# Swapping side chains on a minibinder for YbeY

The target is YbeY, an endoribonuclease from Caldalkalibacillus thermarum. The site spans several strands, neighbouring helices and the loops between them, mixing greasy patches with charged ones.

Target sequence: MIKVQIQDNHALLEEQHVRLLEELVATAARILNLGEGEISITLVNEEEIRELNRQYRNKDRPTDVLSFPMYEAEEWPQVLKTGEYLMLGDIIISVPRARAQAKELGHSFERELGFLLVHGLLHLVGYDHQDEESAQRMFQKQEDILSAHRLFR

Starting binder, 81 residues: MKEYYNPNLSLEELKEKLRKMRPGTYGPMLYLNTALVKAGEDKEKAEELIEAIEESELPDLAKKRMIKSAKEGKPLVKSSD

A model of the two together, with the target as the first chain:
Amino acid sequence: MIKVQIQDNHALLEEQHVRLLEELVATAARILNLGEGEISITLVNEEEIRELNRQYRNKDRPTDVLSFPMYEAEEWPQVLKTGEYLMLGDIIISVPRARAQAKELGHSFERELGFLLVHGLLHLVGYDHQDEESAQRMFQKQEDILSAHRLFR
Amino acid sequence: MKEYYNPNLSLEELKEKLRKMRPGTYGPMLYLNTALVKAGEDKEKAEELIEAIEESELPDLAKKRMIKSAKEGKPLVKSSD
């Protein structure tokens, strides 16, 4: 069971969307066979995520999601082997950017919001998309989780 | 008791936040990374952050990783791009 702590100081999400994020984390934890742990999710406006992106990545522009993993990808085998309580890390989502991207891509807001959460979560647990093979594994896992909630592409 | 991320904390306040961390504390990597940015290249401040993390009630591997980040001065961050 991964406990979810959500901060939405600007009330950018409705209650149904907060529940969607919590349910997606629960589904992801089940599909990934994660033990007990926790994750923090912060919902921000575009200026806030632009500042974080500039501060931590030296990119002075908005982005849609940032992830702050507790562990490097190569550390995960040992973390899982110990059975220690999982501190996954933090996910930051720009809600206005998610709304804009849903419109641009022809997706529902729920599909886009869910995609960003799952994408960020998979980064926290060591997935990446640096080459074709890793990108395909990450993509397939994203779709497995999202389709359990009928959030089809 | 709910804990909320507060980006306006001073480095001293961030140090005390890290010292009091345990499972259930909101935003551990956000607080660590904010503290690392505020400490900059100041090695004495990095050592103070490491001491605070050691005193926390976080799981052992989480502490070890956070201490490594503080020693290196390098947060872990990923993006969709």
């Amino acid at each position: 069971m991964i406990k979810v702590q959500i901060q939405d100081n600007h009330a950018l999400l409705e209650e149904q969307h907060v529940r969607l994020l919590e349910e997606l984390v629960a589904t992801a934890a089940r599909i990934l066979n994660l033990g007990e742990g926790e994750i923090s999710i912060t919902l921000v406006n575009e200026e806030e995520i632009r500042e974080l992106n500039r501060q931590y990545r030296n990119k002075d522009r908005p982005t849609d999601v940032l992830s702050f993993p507790m562990y490097e990808a190569e550390e995960w085998p040992q973390v899982l082997k110990t059975g220690e309580y999982l501190m996954l890390g933090d996910i930051i989502i720009s809600v206005p950017r998610a709304r804009a991207q849903a419109k641009e891509l022809g997706h529902s807001f729920e599909r886009e919001l869910g995609f960003l959460l799952v994408h960020g979560l998979l980064h926290l647990v060591g997935y990446d998309h640096q080459d074709e093979e890793s990108a395909q594994r990450m993509f397939q896992k994203q779709e497995d989780i999202l389709s359990a909630h009928r959030l089809f592409r | 008791m709910k804990e909320y991320y507060n980006p306006n904390l001073s480095l001293e306040e961030l140090k005390e936040k890290l010292r009091k961390m345990r499972p259930g504390t909101y935003g551990p990597m956000l607080y660590l990374n904010t503290a690392l940015v505020k400490a900059g290249e100041d090695k004495e401040k990095a050592e103070e952050l490491i001491e605070a993390i050691e005193e926390s009630e976080l799981p052992d591997l989480a502490k070890k990783r956070m201490i490594k980040s503080a020693k290196e001065g390098k947060p872990l961050v990923k993006s969709s791009d």

Structures and outcomes here are computed, so any change in binding is a prediction rather than a measurement. Every swap is in the binder, and each candidate is built from and compared with the best design so far.

## G24L and P59V

Q: What happens with G24L and P59V, both in loops?

A: The candidate ranks far lower and is dropped. G24's backbone originally hydrogen-bonds to target Q5 and E38, while P59 rests against target E84, Y85 and M87. The new complex cannot be modelled reliably, so the cause is uncertain, though glycine and proline both shape loops in ways other residues struggle to copy.

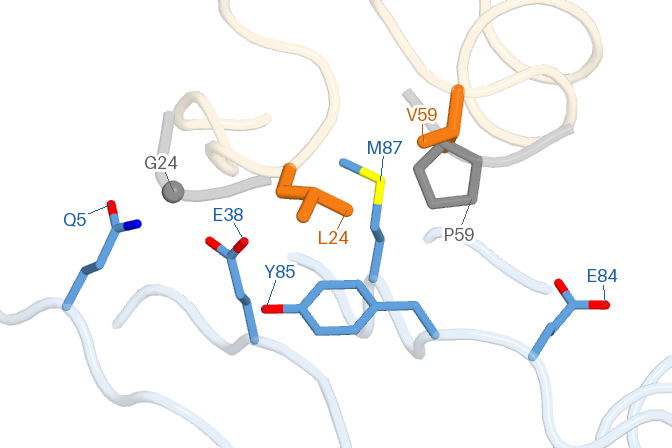
G24L and P59V near target Q5, E38, E84, Y85 and M87, with old side chains gray, new ones orange and target residues blue. Dashes in these pictures mark polar contacts in a single prediction; the text counts only contacts that most of the models share.

## V37I and A62I

Q: How do two helical isoleucines, V37I and A62I, fare?

A: The ranking holds steady, so neither is kept. I37 adds target Q55 to its contact with Y56. I62 still meets target M70 and M87 but loses a backbone hydrogen bond to E84. Both sites seem to accept extra bulk.

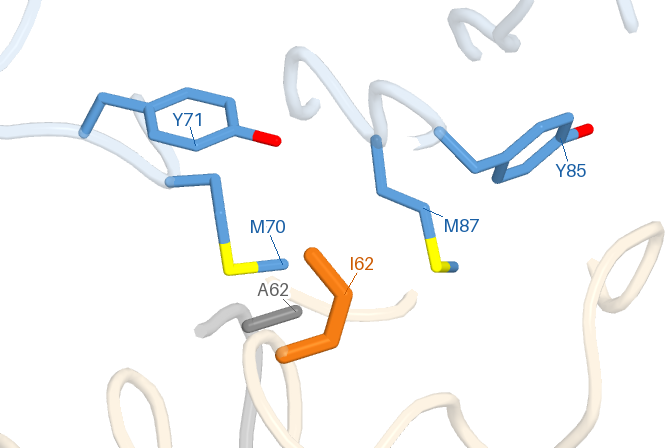
A62I beside target M70, Y71, Y85 and M87.

## P59Y and R65G

Q: What about P59Y with R65G in helix 4?

A: This pair ranks lower and is discarded. Y59 retains only target Y85. Glycine gives up R65's salt bridge to target E75 and most of its contact with Y71, and may also loosen the helix.

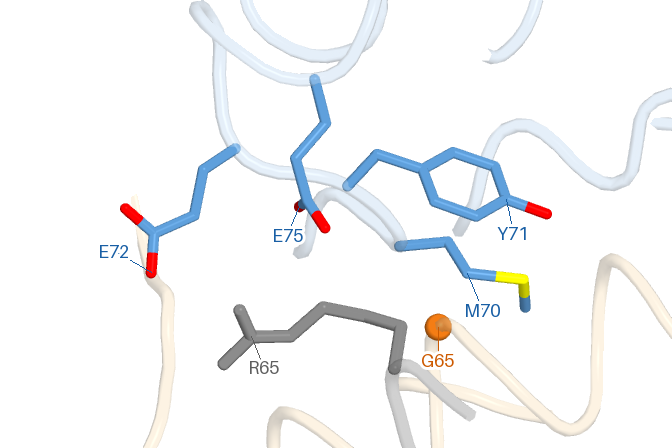
R65G near target M70, Y71, E72 and E75.

## Y26N and S80A

Q: Where do the loop swaps Y26N and S80A land?

A: About level, and the starting design stays. N26 trades a hydrogen bond with target T42 for bonds to S40 and the Q5 backbone. A80 loses serine's bond to target D64 but pairs backbones with V65. The exchanges may cancel out.

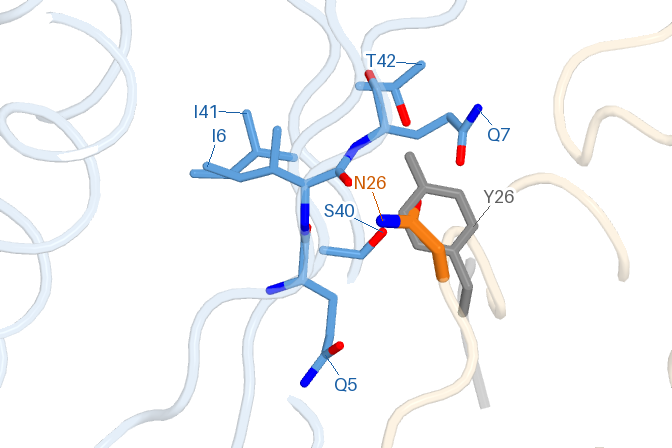
Y26N against target Q5, Q7, S40 and T42.

## A62D and R65Y

Q: How does helix 4 take A62D and R65Y?

A: The design ranks lower, so both go. D62 hydrogen-bonds to target Y71 but places a charge beside greasy M70 and M87. Y65 touches target Y71, E75 and V79 yet cannot form a salt bridge. Either could be costly.

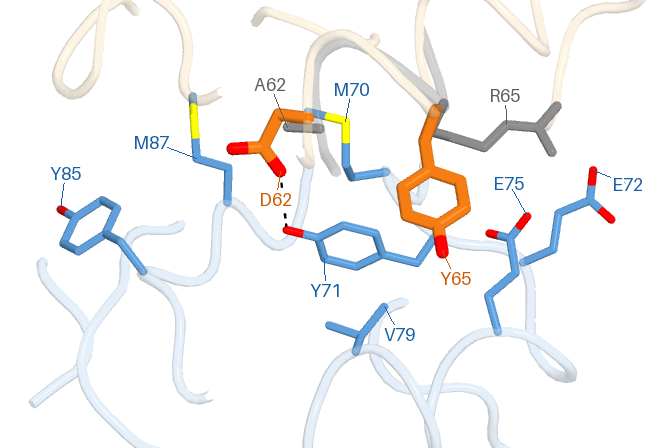
A62D and R65Y among target M70, Y71, E75, V79 and M87.

## T25D and R65K

Q: What comes of T25D and R65K?

A: No real change in rank, and neither is adopted. Lysine preserves the salt bridge to target E75, suggesting that positive charge is what matters at 65. Loop residue 25 remains peripheral, although the binder shifts and its Y26 leaves target Q7, S40 and T42.

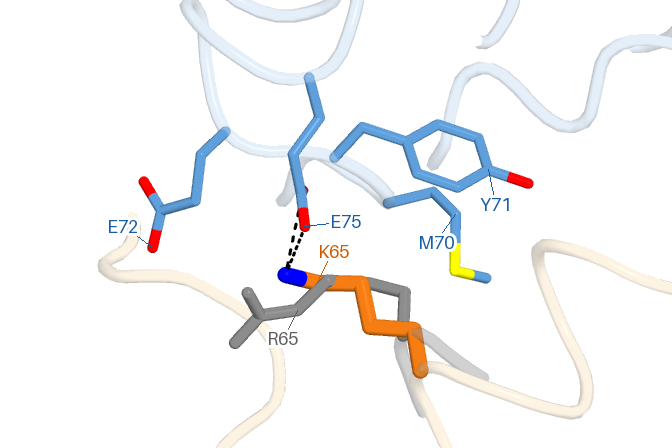
R65K near target M70, Y71, E72 and E75.

## Y4D and L76Q

Q: Do the polar loop swaps Y4D and L76Q matter?

A: The candidate ranks about the same and is set aside. D4 largely lets go of target Q7, while Q76 turns a simple contact with target E72 into a hydrogen bond.

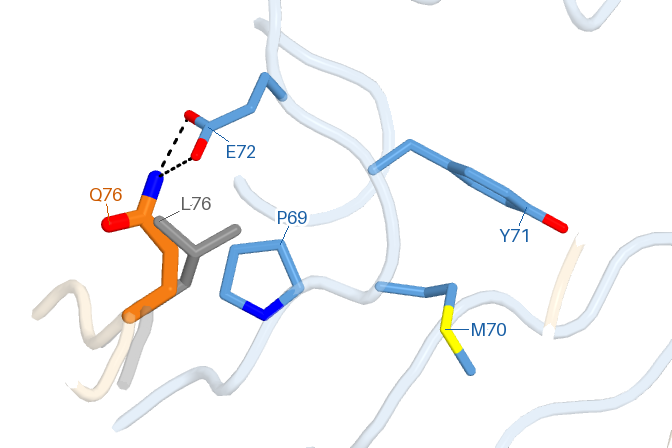
L76Q near target P69, M70, Y71 and E72.

## P75L and D81E

Q: What do P75L and D81E do in the binder's tail?

A: Together they rank higher, giving a new best design so far. The contacts offer little explanation: L75 only grazes target Y56, and E81 abandons salt bridges to target R57 and R61. Binder S79 does gain a backbone hydrogen bond to target H123, perhaps because the tail resettles without proline.

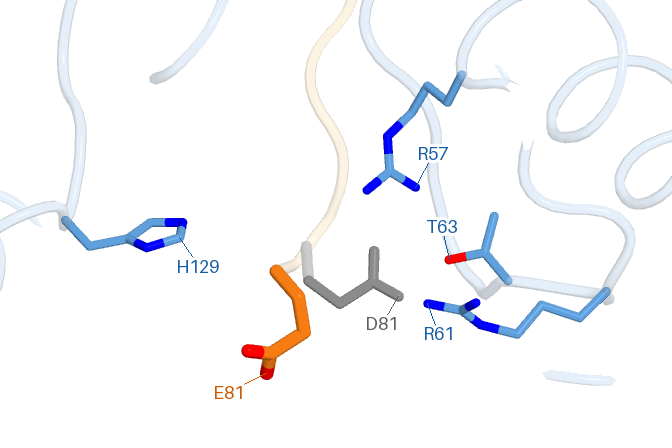
D81E near target R57, R61, T63 and H129.

## K2L, Y26M and S79A

Q: How do K2L, Y26M and S79A compare?

A: They leave the rank essentially unchanged and are not kept. L2 reaches target T42. Flexible M26 lies across the target strands without tyrosine's hydrogen bonds to I41 and T42, and A79 touches target R57 without bonding to it. Added packing may offset the lost bonds.

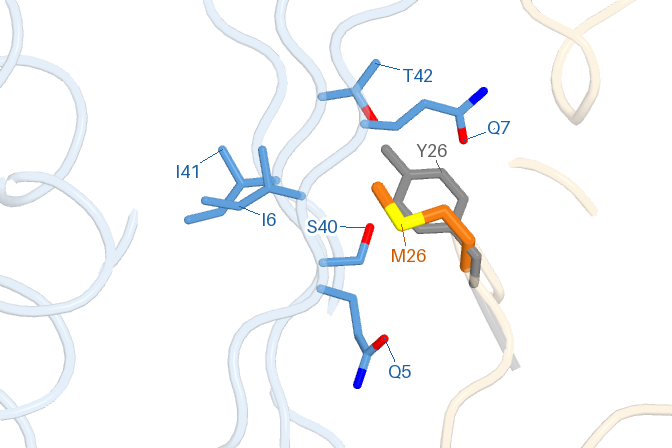
Y26M across target Q5, I6, Q7, S40, I41 and T42.

## R65G, K68L and K78Q

Q: What follows from R65G, K68L and K78Q?

A: The trio ranks lower and is dropped. G65 forfeits salt bridges to target E72 and E75, a plausible cause. Nearby residue 68 hardly engages either way. In the tail, Q78 keeps its backbone pairing with target S67 but loses P69.

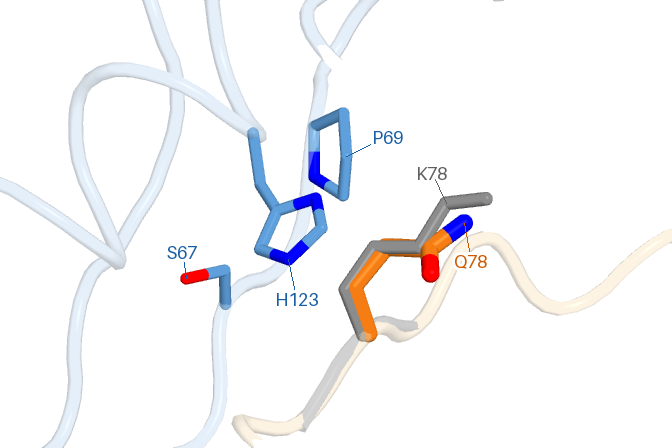
K78Q beside target S67, P69 and H123.

## Y26F, E47K and L61M

Q: Where do Y26F, E47K and L61M place?

A: Roughly even, so none carries forward. Lacking a hydroxyl, F26 loses the bonds to target I41 and T42 but still covers Q5, Q7 and S40. M61, in helix 4, adds target Q78. Residue 47, in helix 3, makes no lasting target contact.

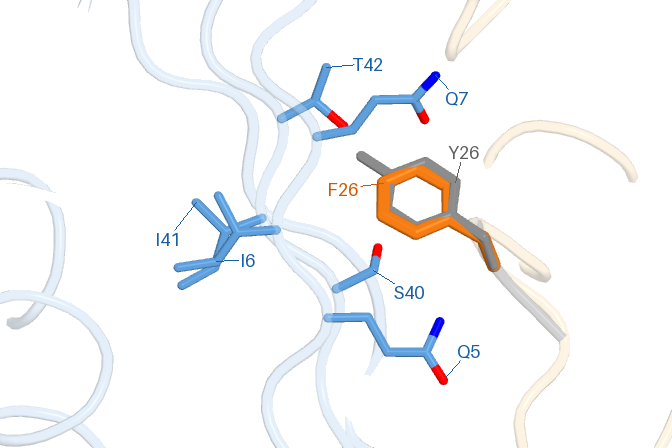
Y26F against target Q5, I6, Q7 and S40.

## Y5F, L61M and E81D

Q: What is the effect of Y5F, L61M and E81D?

A: This candidate ranks higher and becomes the best design so far. F5 keeps its backbone bond to target Q7, M61 adds target Q78 to V79, T82 and E84, and D81 regains the salt bridge to target R57. No swap earns sole credit: L61M also appears in a level candidate, and an earlier gain involved removing D81.

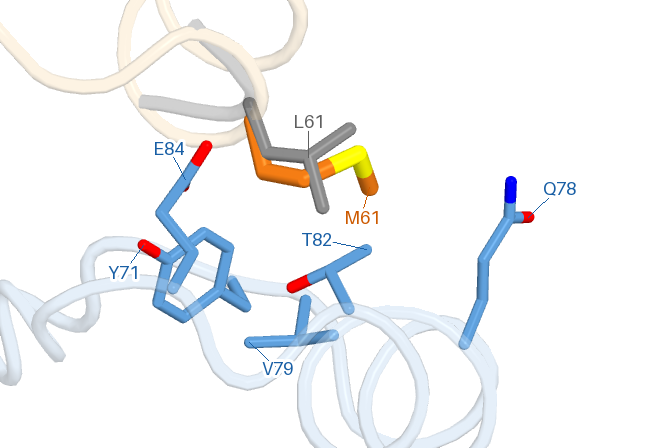
L61M among target Q78, V79, T82 and E84.

## L58T, V77A and D81N

Q: How about L58T, V77A and D81N, all in loops?

A: They rank lower and are left behind. T58 moves closer to target M87, but the smaller A77 loses target Y56 and neutral N81 loses the R57 salt bridge. A looser tail may be responsible.

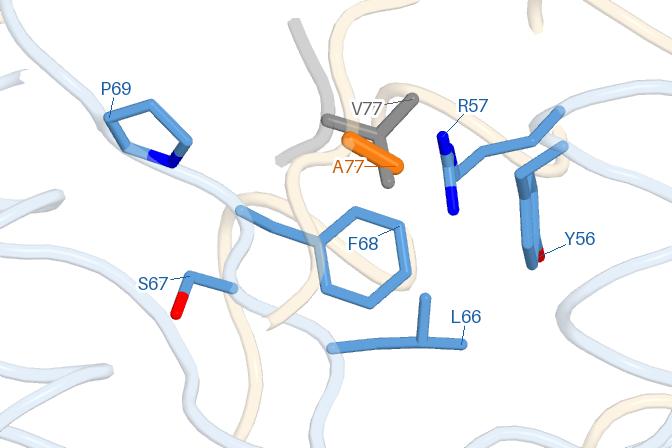
V77A near target Y56, R57 and F68.

## P23Y, M29A and L30R

Q: What do P23Y, M29A and L30R bring?

A: A lower rank, so all are discarded. Loop residue 23 still meets target Y85. In helix 2, A29 loses target P69, M70 and a backbone bond to D90, while R30 leaves target F68 and brings charge against L52 and I92. This hydrophobic patch probably suits the original residues better.

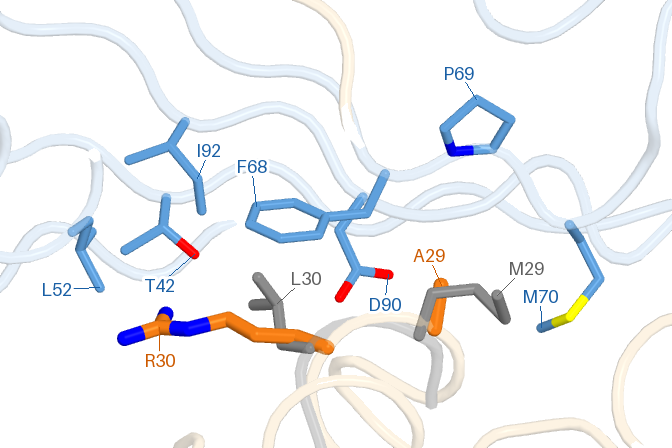
M29A and L30R near target L52, F68, P69, M70, D90 and I92.

## E3F, G24D and L30T

Q: How does the binder respond to E3F, G24D and L30T?

A: It ranks lower, and the swaps are dropped. F3 stays marginal. D24 forms a salt bridge with target K3 but sits near like-charged E38. T30 hydrogen-bonds to target D90 yet loses F68 and I92, again suggesting that leucine's greasy reach is useful.

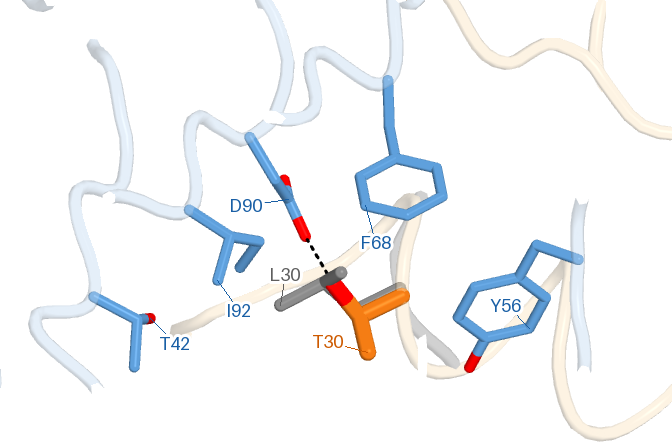
L30T near target F68, D90 and I92.

## Y4Q, Y26T and R65N

Q: What results from Y4Q, Y26T and R65N?

A: The combination ranks lower and is not kept. Q4 slips away from target Q7 and N9, and short T26 retains only Q7. N65 hydrogen-bonds to target E75, probably a poor substitute for arginine's salt bridges.

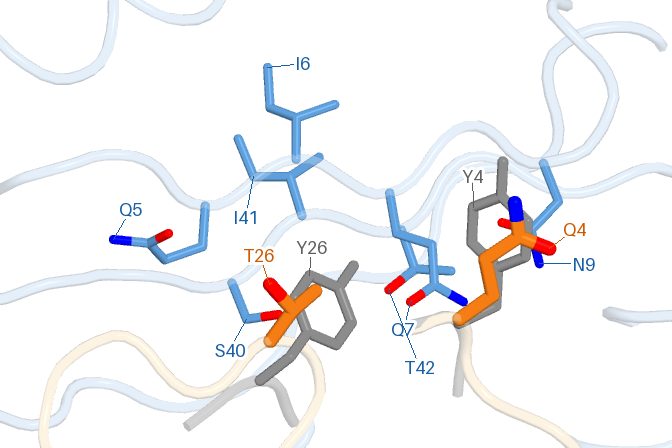
Y4Q and Y26T near target Q5, Q7, N9, S40 and T42.

## P28R, M66Y and S79E

Q: How do P28R, M66Y and S79E turn out?

A: The candidate ranks far lower and is dropped. R28 forms a salt bridge with target E38, E79 does so with target R57 and R61, and Y66 still touches target M70. These gains don't explain the fall. Replacing the proline that starts helix 2 may disturb its neighbours, since binder Y26 and M29 both lose contacts.

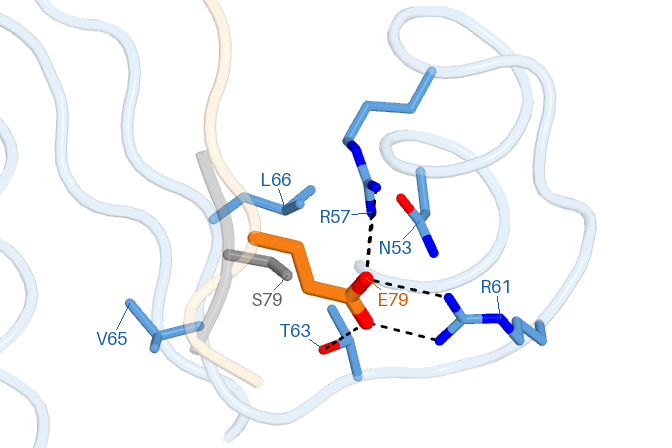
S79E near target R57, R61 and T63.

## P59I and L75F

Q: What happens with the loop swaps P59I and L75F?

A: The pair ranks lower, so neither stays. I59 keeps target M87 but loses E84, while F75 lies against target Y56 as leucine does. Proline may be valuable for shaping the approach to helix 4.

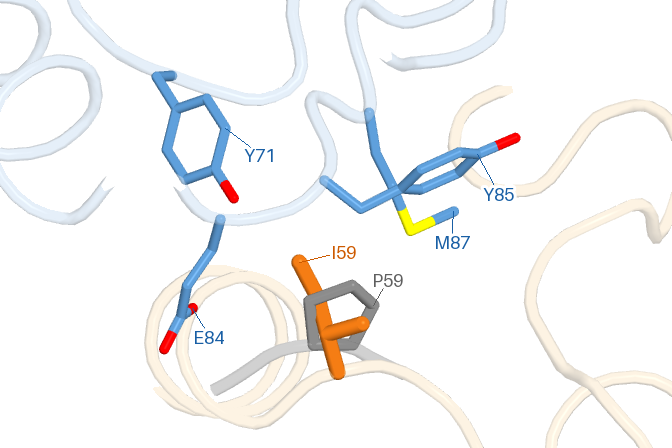
P59I near target Y71, E84, Y85 and M87.

## The overall best design

The best design comes from the Y5F, L61M and E81D candidate. It ranks far higher than the start, with a confidently predicted interface. Since residue 81 returns to aspartate, the net swaps are Y5F, L61M and P75L.

Final sequence: MKEYFNPNLSLEELKEKLRKMRPGTYGPMLYLNTALVKAGEDKEKAEELIEAIEESELPDMAKKRMIKSAKEGKLLVKSSD

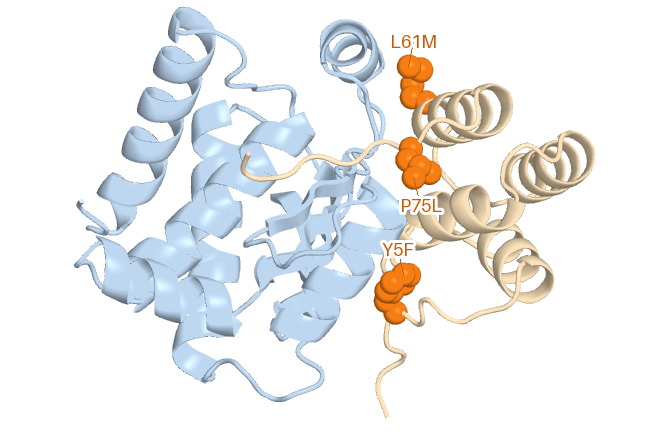
The final complex, with the target pale blue, the binder pale orange and side chains that differ from the start as orange spheres.

## What YbeY wants from a binder

These lessons are inferences, because every candidate combines swaps. The predictions favor long hydrophobic side chains at binder positions 29 and 30, covering target F68, M70 and I92, and methionine or leucine at 61, against target V79 and T82. Position 65 appears to need a positive charge for target E75: lysine is tolerated, while every candidate with a neutral residue there ranks lower.

In the tail, they favor leucine at 75 and valine at 77 near target Y56, along with backbone pairing between binder 78 and target S67. Aspartate at 81 suits target R57, though its salt bridge seems optional. Position 26 accepts tyrosine, phenylalanine, methionine or asparagine against the target strands.

The predictions argue against replacing binder G24, P28 or P59, shrinking 29 or 77, or putting polar side chains at 30 or an acid at 62. Extra salt bridges are no guarantee of stronger predicted binding.